# A nanobody against the strand surface of a fungal AA1-like domain

The surface covered by this nanobody is a patch of β-strands and neighbouring loops on an AA1-like domain-containing protein from Xylariales. Small alanine, serine and threonine side chains make up much of it, along with a histidine and several acidic residues.

Target sequence: MKTFALLTCLLLGATATPVKQRQAITQAQVSGFAASTNPNGDGATIAYDFEIPGVLATHCAYEDSTSGSTLPAVPLTTRCDDPAVRWQFRQDPSIPGTEGRYRIVVVRSLPDSAAEEAGFYEWPASDFPLVEAETVYQGASDFTIDLS

Starting nanobody: EVQLLESGGGEVQPGGSLRLSCAASGFSVRLYYMSWYRQAPGKQREWVSTINHVGKTYYAESVKGRFTISRDNAKNTLYLQMSSLRAEDTAVYYCAKLRGGSRGYIGDPSNVAYWGQGTLVTVKP

Modelled complex:
Amino acid sequence: MKTFALLTCLLLGATATPVKQRQAITQAQVSGFAASTNPNGDGATIAYDFEIPGVLATHCAYEDSTSGSTLPAVPLTTRCDDPAVRWQFRQDPSIPGTEGRYRIVVVRSLPDSAAEEAGFYEWPASDFPLVEAETVYQGASDFTIDLS
Amino acid sequence: EVQLLESGGGEVQPGGSLRLSCAASGFSVRLYYMSWYRQAPGKQREWVSTINHVGKTYYAESVKGRFTISRDNAKNTLYLQMSSLRAEDTAVYYCAKLRGGSRGYIGDPSNVAYWGQGTLVTVKP
């Protein structure tokens, strides 16, 4: 009844439920991604369009007036025009020199919820070449980010 | 604080040309979607042209081939070069900074975050 206890252990096959809760993956689209330092070494700009089809579309931008020839770190408190979307951009500080990968992290607040979903995209440093004291992004202008 | 100040309006004969300027402060025009709108007397405000952060340009069908939107990033200024002007181009012209893609729609005035004060263009009949 008995086999219940055993069945509970076997229905614990339930045991089976790994703790891995699957949340729906939301695919977001980035388009028109552009990043560059100013030619005079007096700042930098980063901007792109961000869309979750059927859900939201927004424009995201950051400007800096103190960067020289390298792109700035964009803090994760930076919001897009739609305040439900915030983002971070930086070169991986754990990799020495100019070889660290660049990463963008995007966080979206869900409506009527305290929940958030997040994702990232990475580039090799070679997509951000430094030429004659200017850094200008040379990678794909459009890409996707999976949010979960 | 975001400010948009239009200038360059005036009176012109049909077939003439004008260049409108919009001096922006409080943000960099090169980062955002920037638009011109216009409002003729007794009509709703209508979209004229947009330039986006990567330099792509868009035009209402009524002005295609006659108007050119551009910007000077060093002066933080948006321009509208108008040529082959017609009486129906008479309107107050407004510079606009868009919210960008929160609604995802160029030409929808509900996506405008900030408006300028306007500059009057009069094309004589």

Numbering runs sequentially along each chain and follows no antibody scheme. All structures and outcomes here are computed by a predictive model, not measured in an assay.

At the start, the binder's CDR1 loop lies across target Thr45, Asp49, His59, Ala61 and Glu63, while CDR2 meets target Gly32, Ala47 and His59. Each candidate is made from the running best and compared with it.

## CDR1 and the polar side chains of the target

The first candidate carries Phe27→Lys, at a CDR1 position that only grazes target Glu63. In this model, the mutation appears to leave the nanobody better at binding, and it is carried forward. The lysine also only grazes Glu63, so direct contacts do not explain the gain, although attraction between the opposite charges may contribute.

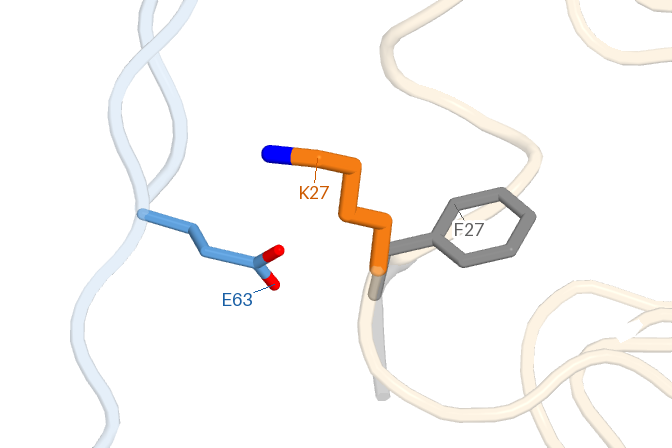
Phe27→Lys beside target Glu63, with the old side chain gray, the new one orange and target residues blue. Each close-up shows one of several predicted models, with close polar atoms joined by dashes; the discussion ignores those that don't recur across predictions.

Tyr33→Asp replaces a CDR1 tyrosine that hydrogen-bonds to target Asp49 and rests against both Asp49 and His59. The mutation is expected to weaken the complex greatly and is dropped. The binder can no longer be placed with confidence, probably because aspartate removes the ring and brings a negative charge toward another carboxylate.

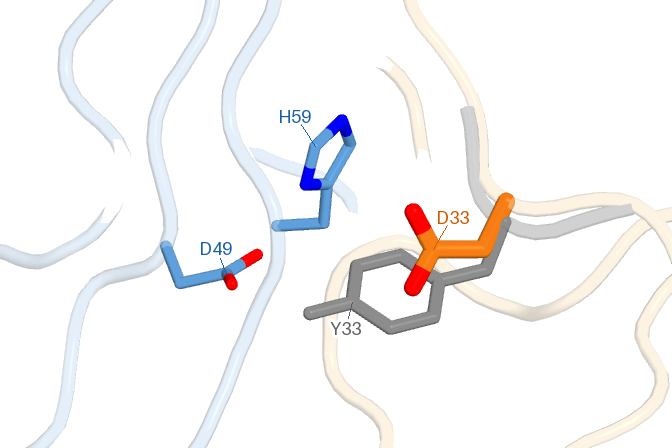
Tyr33→Asp laid onto the earlier design's pose, with target Asp49 and His59.

Arg30→Leu changes a CDR1 residue that hydrogen-bonds to target Asn38 and leans on Thr45. When it is applied, predicted contact with the target weakens sharply, so arginine stays. No reliable pose emerges. Leucine is shorter and its side chain cannot donate hydrogen bonds, which suggests that this site needs a long, polar residue.

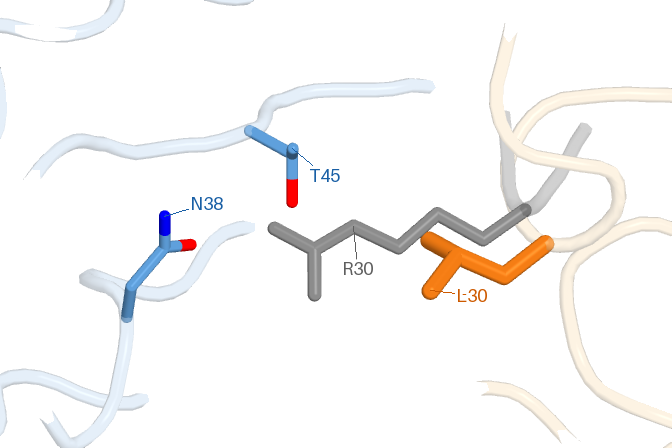
Arg30→Leu with target Asn38 and Thr45.

## CDR3 and CDR2 on the flanks

Arg103→Trp alters a CDR3 residue with no lasting target contact. In this model, the nanobody appears worse at binding, and the mutation is set aside. The tryptophan merely brushes target Leu56 and Ala57. The contacts offer no clear cause, though losing a positive charge near an acidic surface could matter.

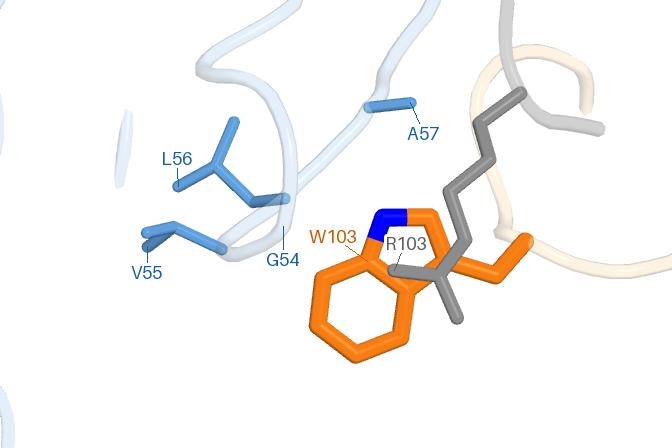
Arg103→Trp with target Gly54 through Ala57, the old binder laid onto the new pose.

In CDR2, His53→Tyr replaces a ring that hydrogen-bonds to the backbone of target Gly32 and sits against Ala47 and His59. The complex is expected to be much weaker, and histidine is retained. Tyrosine actually touches more, bonding to the target backbone at Ser31, Gly32 and Asp49, but binder Tyr33 loses its packing against target His59. The larger ring may crowd its neighbour: added contacts need not improve the fit.

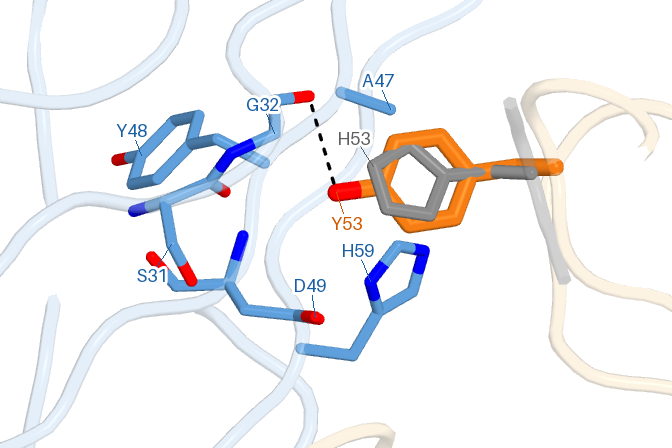
His53→Tyr among target Ser31, Gly32, Ala47, Tyr48, Asp49 and His59.

Arg99→Lys exchanges basic residues at a CDR3 position in faint contact with target His59 and Asp81. With this change, predicted contact persists about as before, and the running best stands. Lysine skims the same residues and target Thr58, so neither flexible side chain seems to find a firm hold.

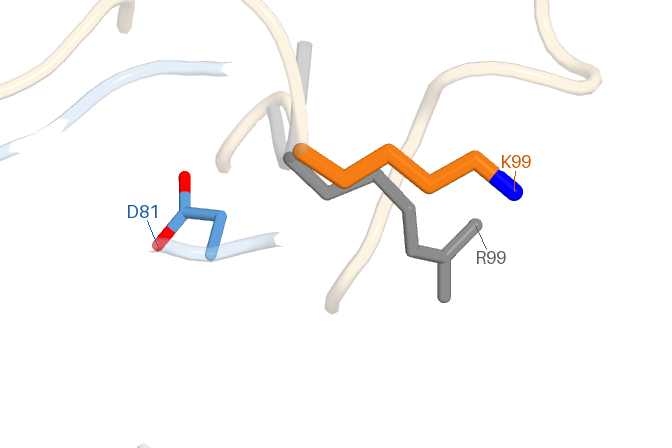
Arg99→Lys near target Asp81.

## Around target Glu63 and Asp81

Leu31→Ala/Arg99→His changes two loops together. In CDR1, the leucine lies against target Thr45, Ala61 and Glu63 and bonds through its backbone to His59; in CDR3, the arginine has only its glancing contacts. In this model, the pair appears to improve binding, and the candidate becomes the running best.

Binder Ala31 keeps the backbone bond and still touches target Glu63, while binder His99 settles against target Asp81 and hydrogen-bonds to its backbone. Their neighbours gain too: binder Tyr32 now packs against and bonds to target Glu63, and the backbone of binder Gly100 bonds to target Asp81. Shorter side chains may let both loops sit closer, but neither mutation can be credited alone.

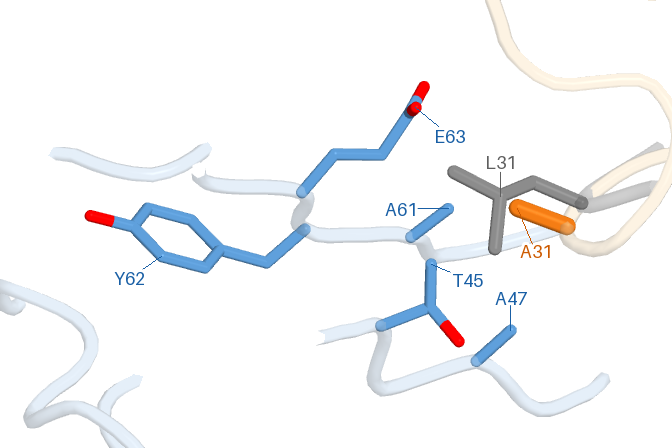
Leu31→Ala with target Thr45, Ala47, Ala61, Tyr62 and Glu63.

Arg30→Gly/Tyr32→Val falls within CDR1. The arginine at this stage hydrogen-bonds to target Ser36 and Asn38, and the tyrosine covers target His59, Ala61 and Glu63, bonding to the last. The pair is expected to weaken the complex severely and is discarded. The binder's placement becomes uncertain. A second setback on replacing Arg30 fits a need for its hydrogen bonds, although loss of the aromatic ring may add to the cost.

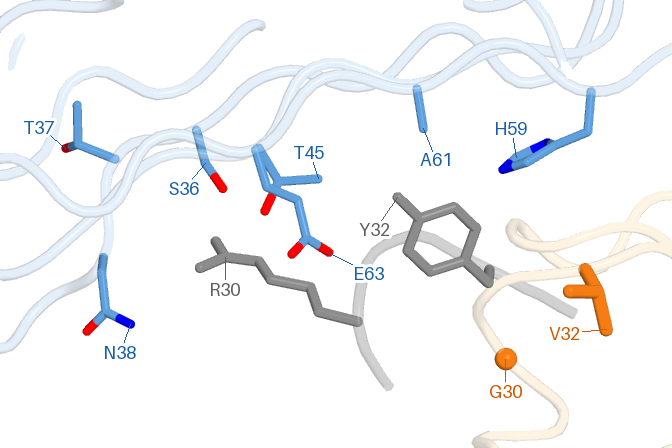
Arg30→Gly/Tyr32→Val with target residues including Ser36, Asn38, His59, Ala61 and Glu63.

In Ser28→Thr/Tyr105→Asp, the CDR1 serine bonds to target Glu63 through both backbone and side chain, and the CDR3 tyrosine rests on target Ala57. When both mutations are applied, predicted contact weakens, and neither is kept. Threonine preserves the bonds to Glu63, whereas the aspartate makes no stable contact. The links from binder Tyr32 to target Glu63 and from binder Gly100 to target Asp81 also disappear. Trading a ring for a negative charge is a plausible cause, but the threonine cannot be excluded.

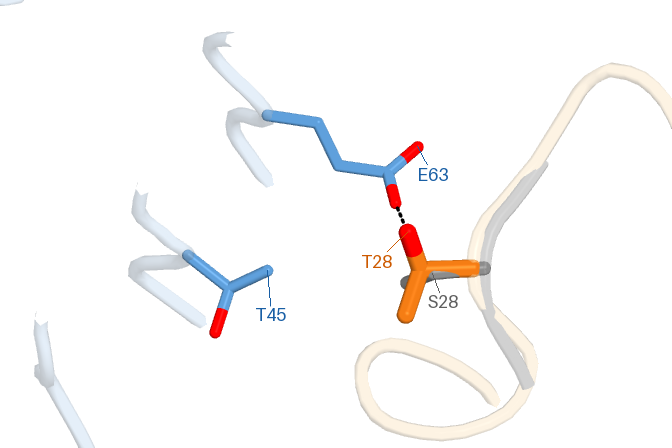
Ser28→Thr with target Thr45 and Glu63.

## CDR3 along the strand bearing target Ala57

Gly100→Tyr/Gly101→Thr gives side chains to adjacent CDR3 glycines. The first bonds through its backbone to target Asp81, and the second only brushes target Asp49, Thr58 and His59. In this model, the nanobody appears better at binding, and both mutations join the running best.

Binder Tyr100 lies along target Ala57, Thr58 and His59, while its backbone bonds to Thr58 and Asp81 and pairs with the backbone of His59. Binder Thr101 fits against target Asp81 and Asp82. CDR1 gives up some packing, that of Ala31 with target Glu63 and of Tyr32 with target His59. Together, the new residues probably fill empty space and stiffen a glycine-rich loop, reducing the cost of ordering it on the target.

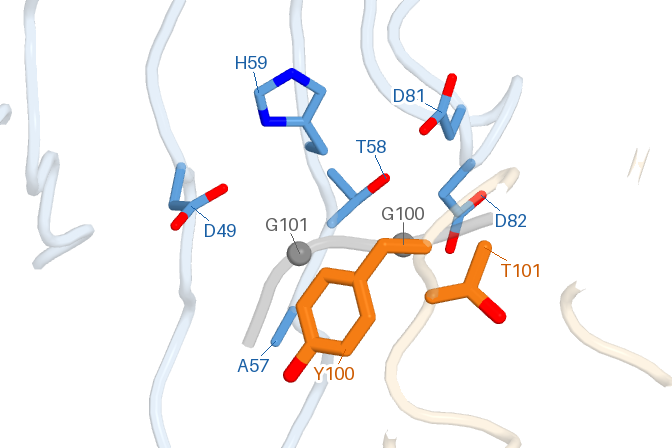
Gly100→Tyr/Gly101→Thr with target Asp49, Ala57, Thr58, His59, Asp81 and Asp82.

Gly26→Ala/Ser102→Gly involves a CDR1 glycine with no regular target contact and a CDR3 serine lying against target Leu56 and Ala57. Both the serine's hydroxyl and its backbone bond to the backbone of Ala57. The pair is expected to leave the complex essentially unchanged and is not adopted.

Binder Ala26 remains unengaged, and Gly102 keeps only the bond between backbones. Binder His99 regains a bond to the backbone of target Asp81, while binder Tyr100 loses its packing against target Ala57. Either the serine side chain matters little, or these gains and losses offset one another.

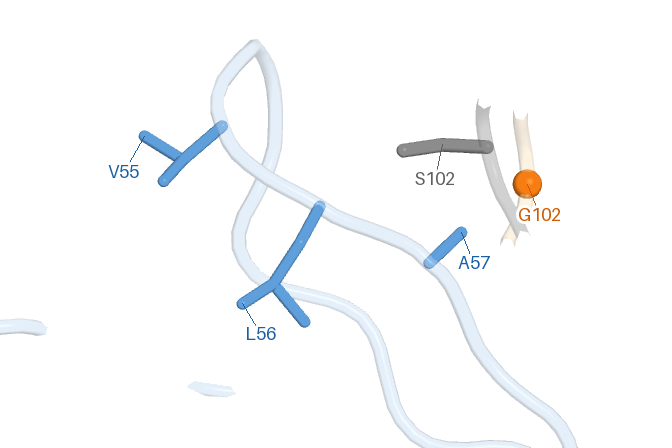
Ser102→Gly beside target Val55, Leu56 and Ala57.

Tyr33→Phe/Ser102→Arg changes the same serine and removes the CDR1 hydroxyl that bonds to target Asp49. With both applied, predicted contact weakens greatly, and the running best stands. Phenylalanine still rests against target Asp49 and His59, without the hydrogen bond. Arginine keeps the backbone pairing with target Ala57 and extends to Val55, but lacks the serine's side-chain bond. Since position 102 appears to tolerate glycine, the missing tyrosine hydroxyl is the likelier cause, though arginine's bulk is not tested separately.

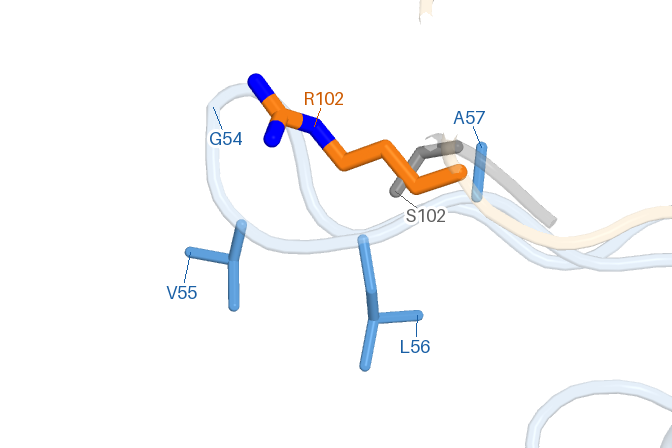
Ser102→Arg beside target Gly54 through Ala57.

Gly26→Leu/Thr101→Ser alters the unengaged CDR1 glycine and the CDR3 threonine that meets target Asp81 and Asp82. In this model, binding appears no better or worse, and the pair is not carried forward. Leucine finds no steady partner, and serine retains contact with Asp82 alone. The threonine's methyl group thus seems to contribute little.

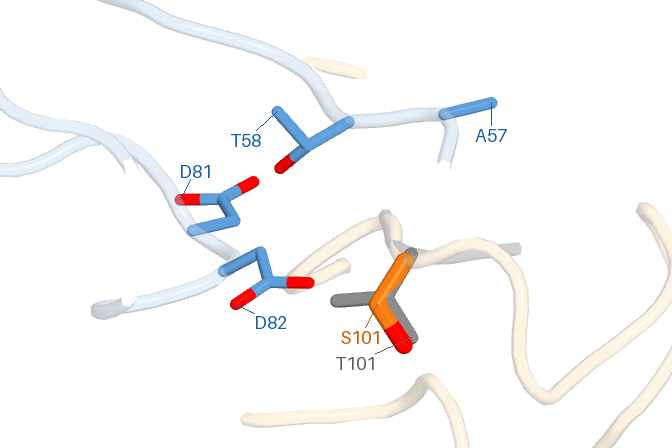
Thr101→Ser with target Ala57, Thr58, Asp81 and Asp82.

## Around target Ala47 and Asp49

Tyr33→Asn/Thr101→Lys replaces the CDR1 ring over target Asp49 and His59, along with the threonine beside target Asp81 and Asp82. The complex is expected to be far weaker, and the candidate is dropped. No dependable pose is found. Although lysine might seem suited to the aspartates, any benefit is hidden here. Asparagine is probably too short to do the tyrosine's work, in keeping with the other replacements at position 33.

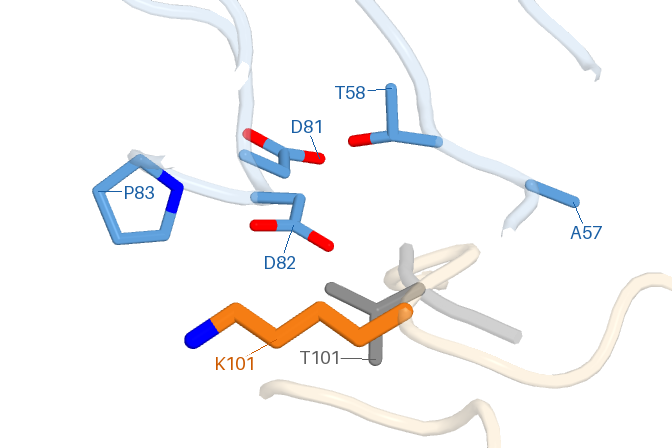
Thr101→Lys with target Ala57, Thr58, Asp81, Asp82 and Pro83.

Ala31→Tyr enlarges a CDR1 residue that now touches target Thr45 and bonds through its backbone to His59. When it is applied, predicted contact weakens sharply, so alanine stays. Tyrosine keeps the backbone bond, meets target Ala34, Thr45 and Ala47, and hydrogen-bonds to Ser36. However, the binder shifts on the target, and its Tyr100 loses packing against target Ala57. The ring apparently fits only at the expense of the wider interface.

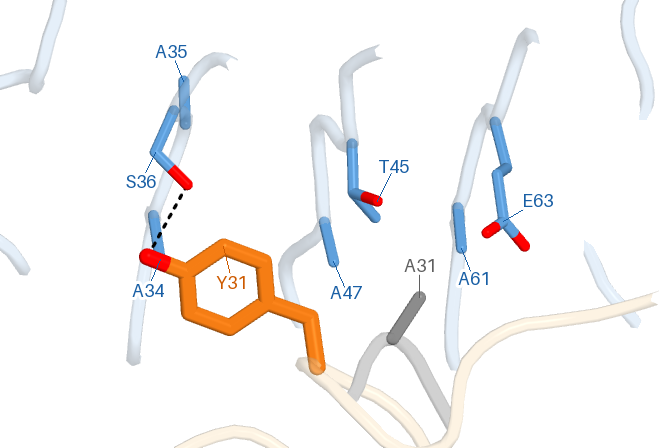
Ala31→Tyr with target residues including Ala34, Ser36, Thr45 and Ala47.

Tyr32→Arg/His53→Leu replaces a ring in each of CDR1 and CDR2. The tyrosine rests on target Ala61 and Glu63, while the histidine bonds to the backbone of target Gly32 and sits against Ala47, Tyr48 and His59. In this model, the nanobody appears far worse at binding, and neither mutation is kept. With no trustworthy pose, the cause is uncertain, but leucine cannot supply the histidine's hydrogen bond and arginine may be a poor substitute for aromatic packing.

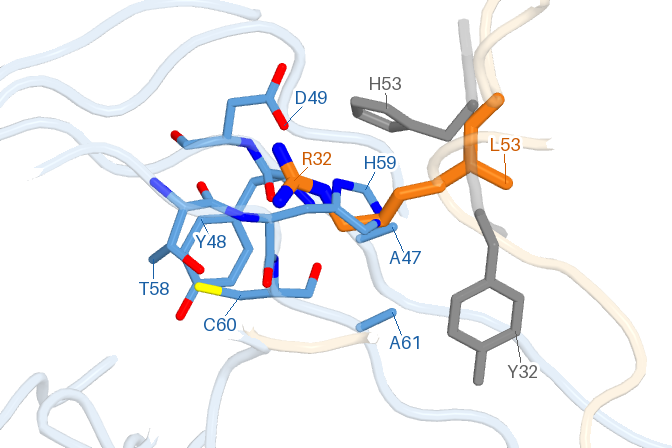
Tyr32→Arg/His53→Leu laid onto the earlier design's pose, with target Ala47 through Asp49 and Thr58 through Ala61.

## The interface as a whole

The overall best design carries Phe27→Lys/Leu31→Ala/Arg99→His/Gly100→Tyr/Gly101→Thr. It is predicted to bind far better than the starting nanobody, and its interface is modelled with confidence.

Final sequence: EVQLLESGGGEVQPGGSLRLSCAASGKSVRAYYMSWYRQAPGKQREWVSTINHVGKTYYAESVKGRFTISRDNAKNTLYLQMSSLRAEDTAVYYCAKLHYTSRGYIGDPSNVAYWGQGTLVTVKP

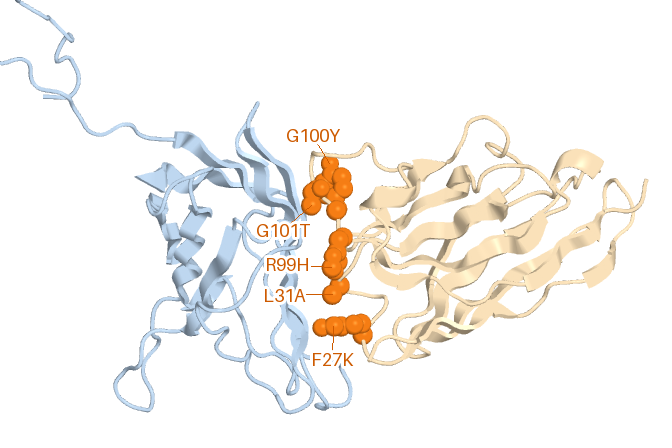
The final complex, with the target pale blue, the binder pale orange and side chains that differ from the start shown as orange spheres.

In CDR1 and CDR2, the predictions favor closely fitted polar side chains. Binder Arg30 reaches target Ser36, Asn38 and Thr45; binder Tyr33 offers a ring to target His59 and a hydroxyl to Asp49; and the compact binder His53 bonds to the backbone of target Gly32. Around these, the favored design has a small residue at 31, lysine at 27, and Ser28 and Tyr32 meeting target Glu63, although the last two are never varied alone.

In CDR3, the predictions favor His99, Tyr100 and a small hydroxyl-bearing residue at 101, spanning the target's strand and its Asp81 loop. The binder backbone at 100 and 102 pairs with that of target His59 and Ala57. Binder position 26, in CDR1, appears permissive.

The predictions disfavor tyrosine at binder positions 31 and 53, tryptophan at 103, and any tested replacement of Arg30 or Tyr33. Both candidates that add an aspartate also fare worse against this acidic surface. Extra bulk seems most useful where it fills space beside the target strand, and costly where it displaces residues that already fit.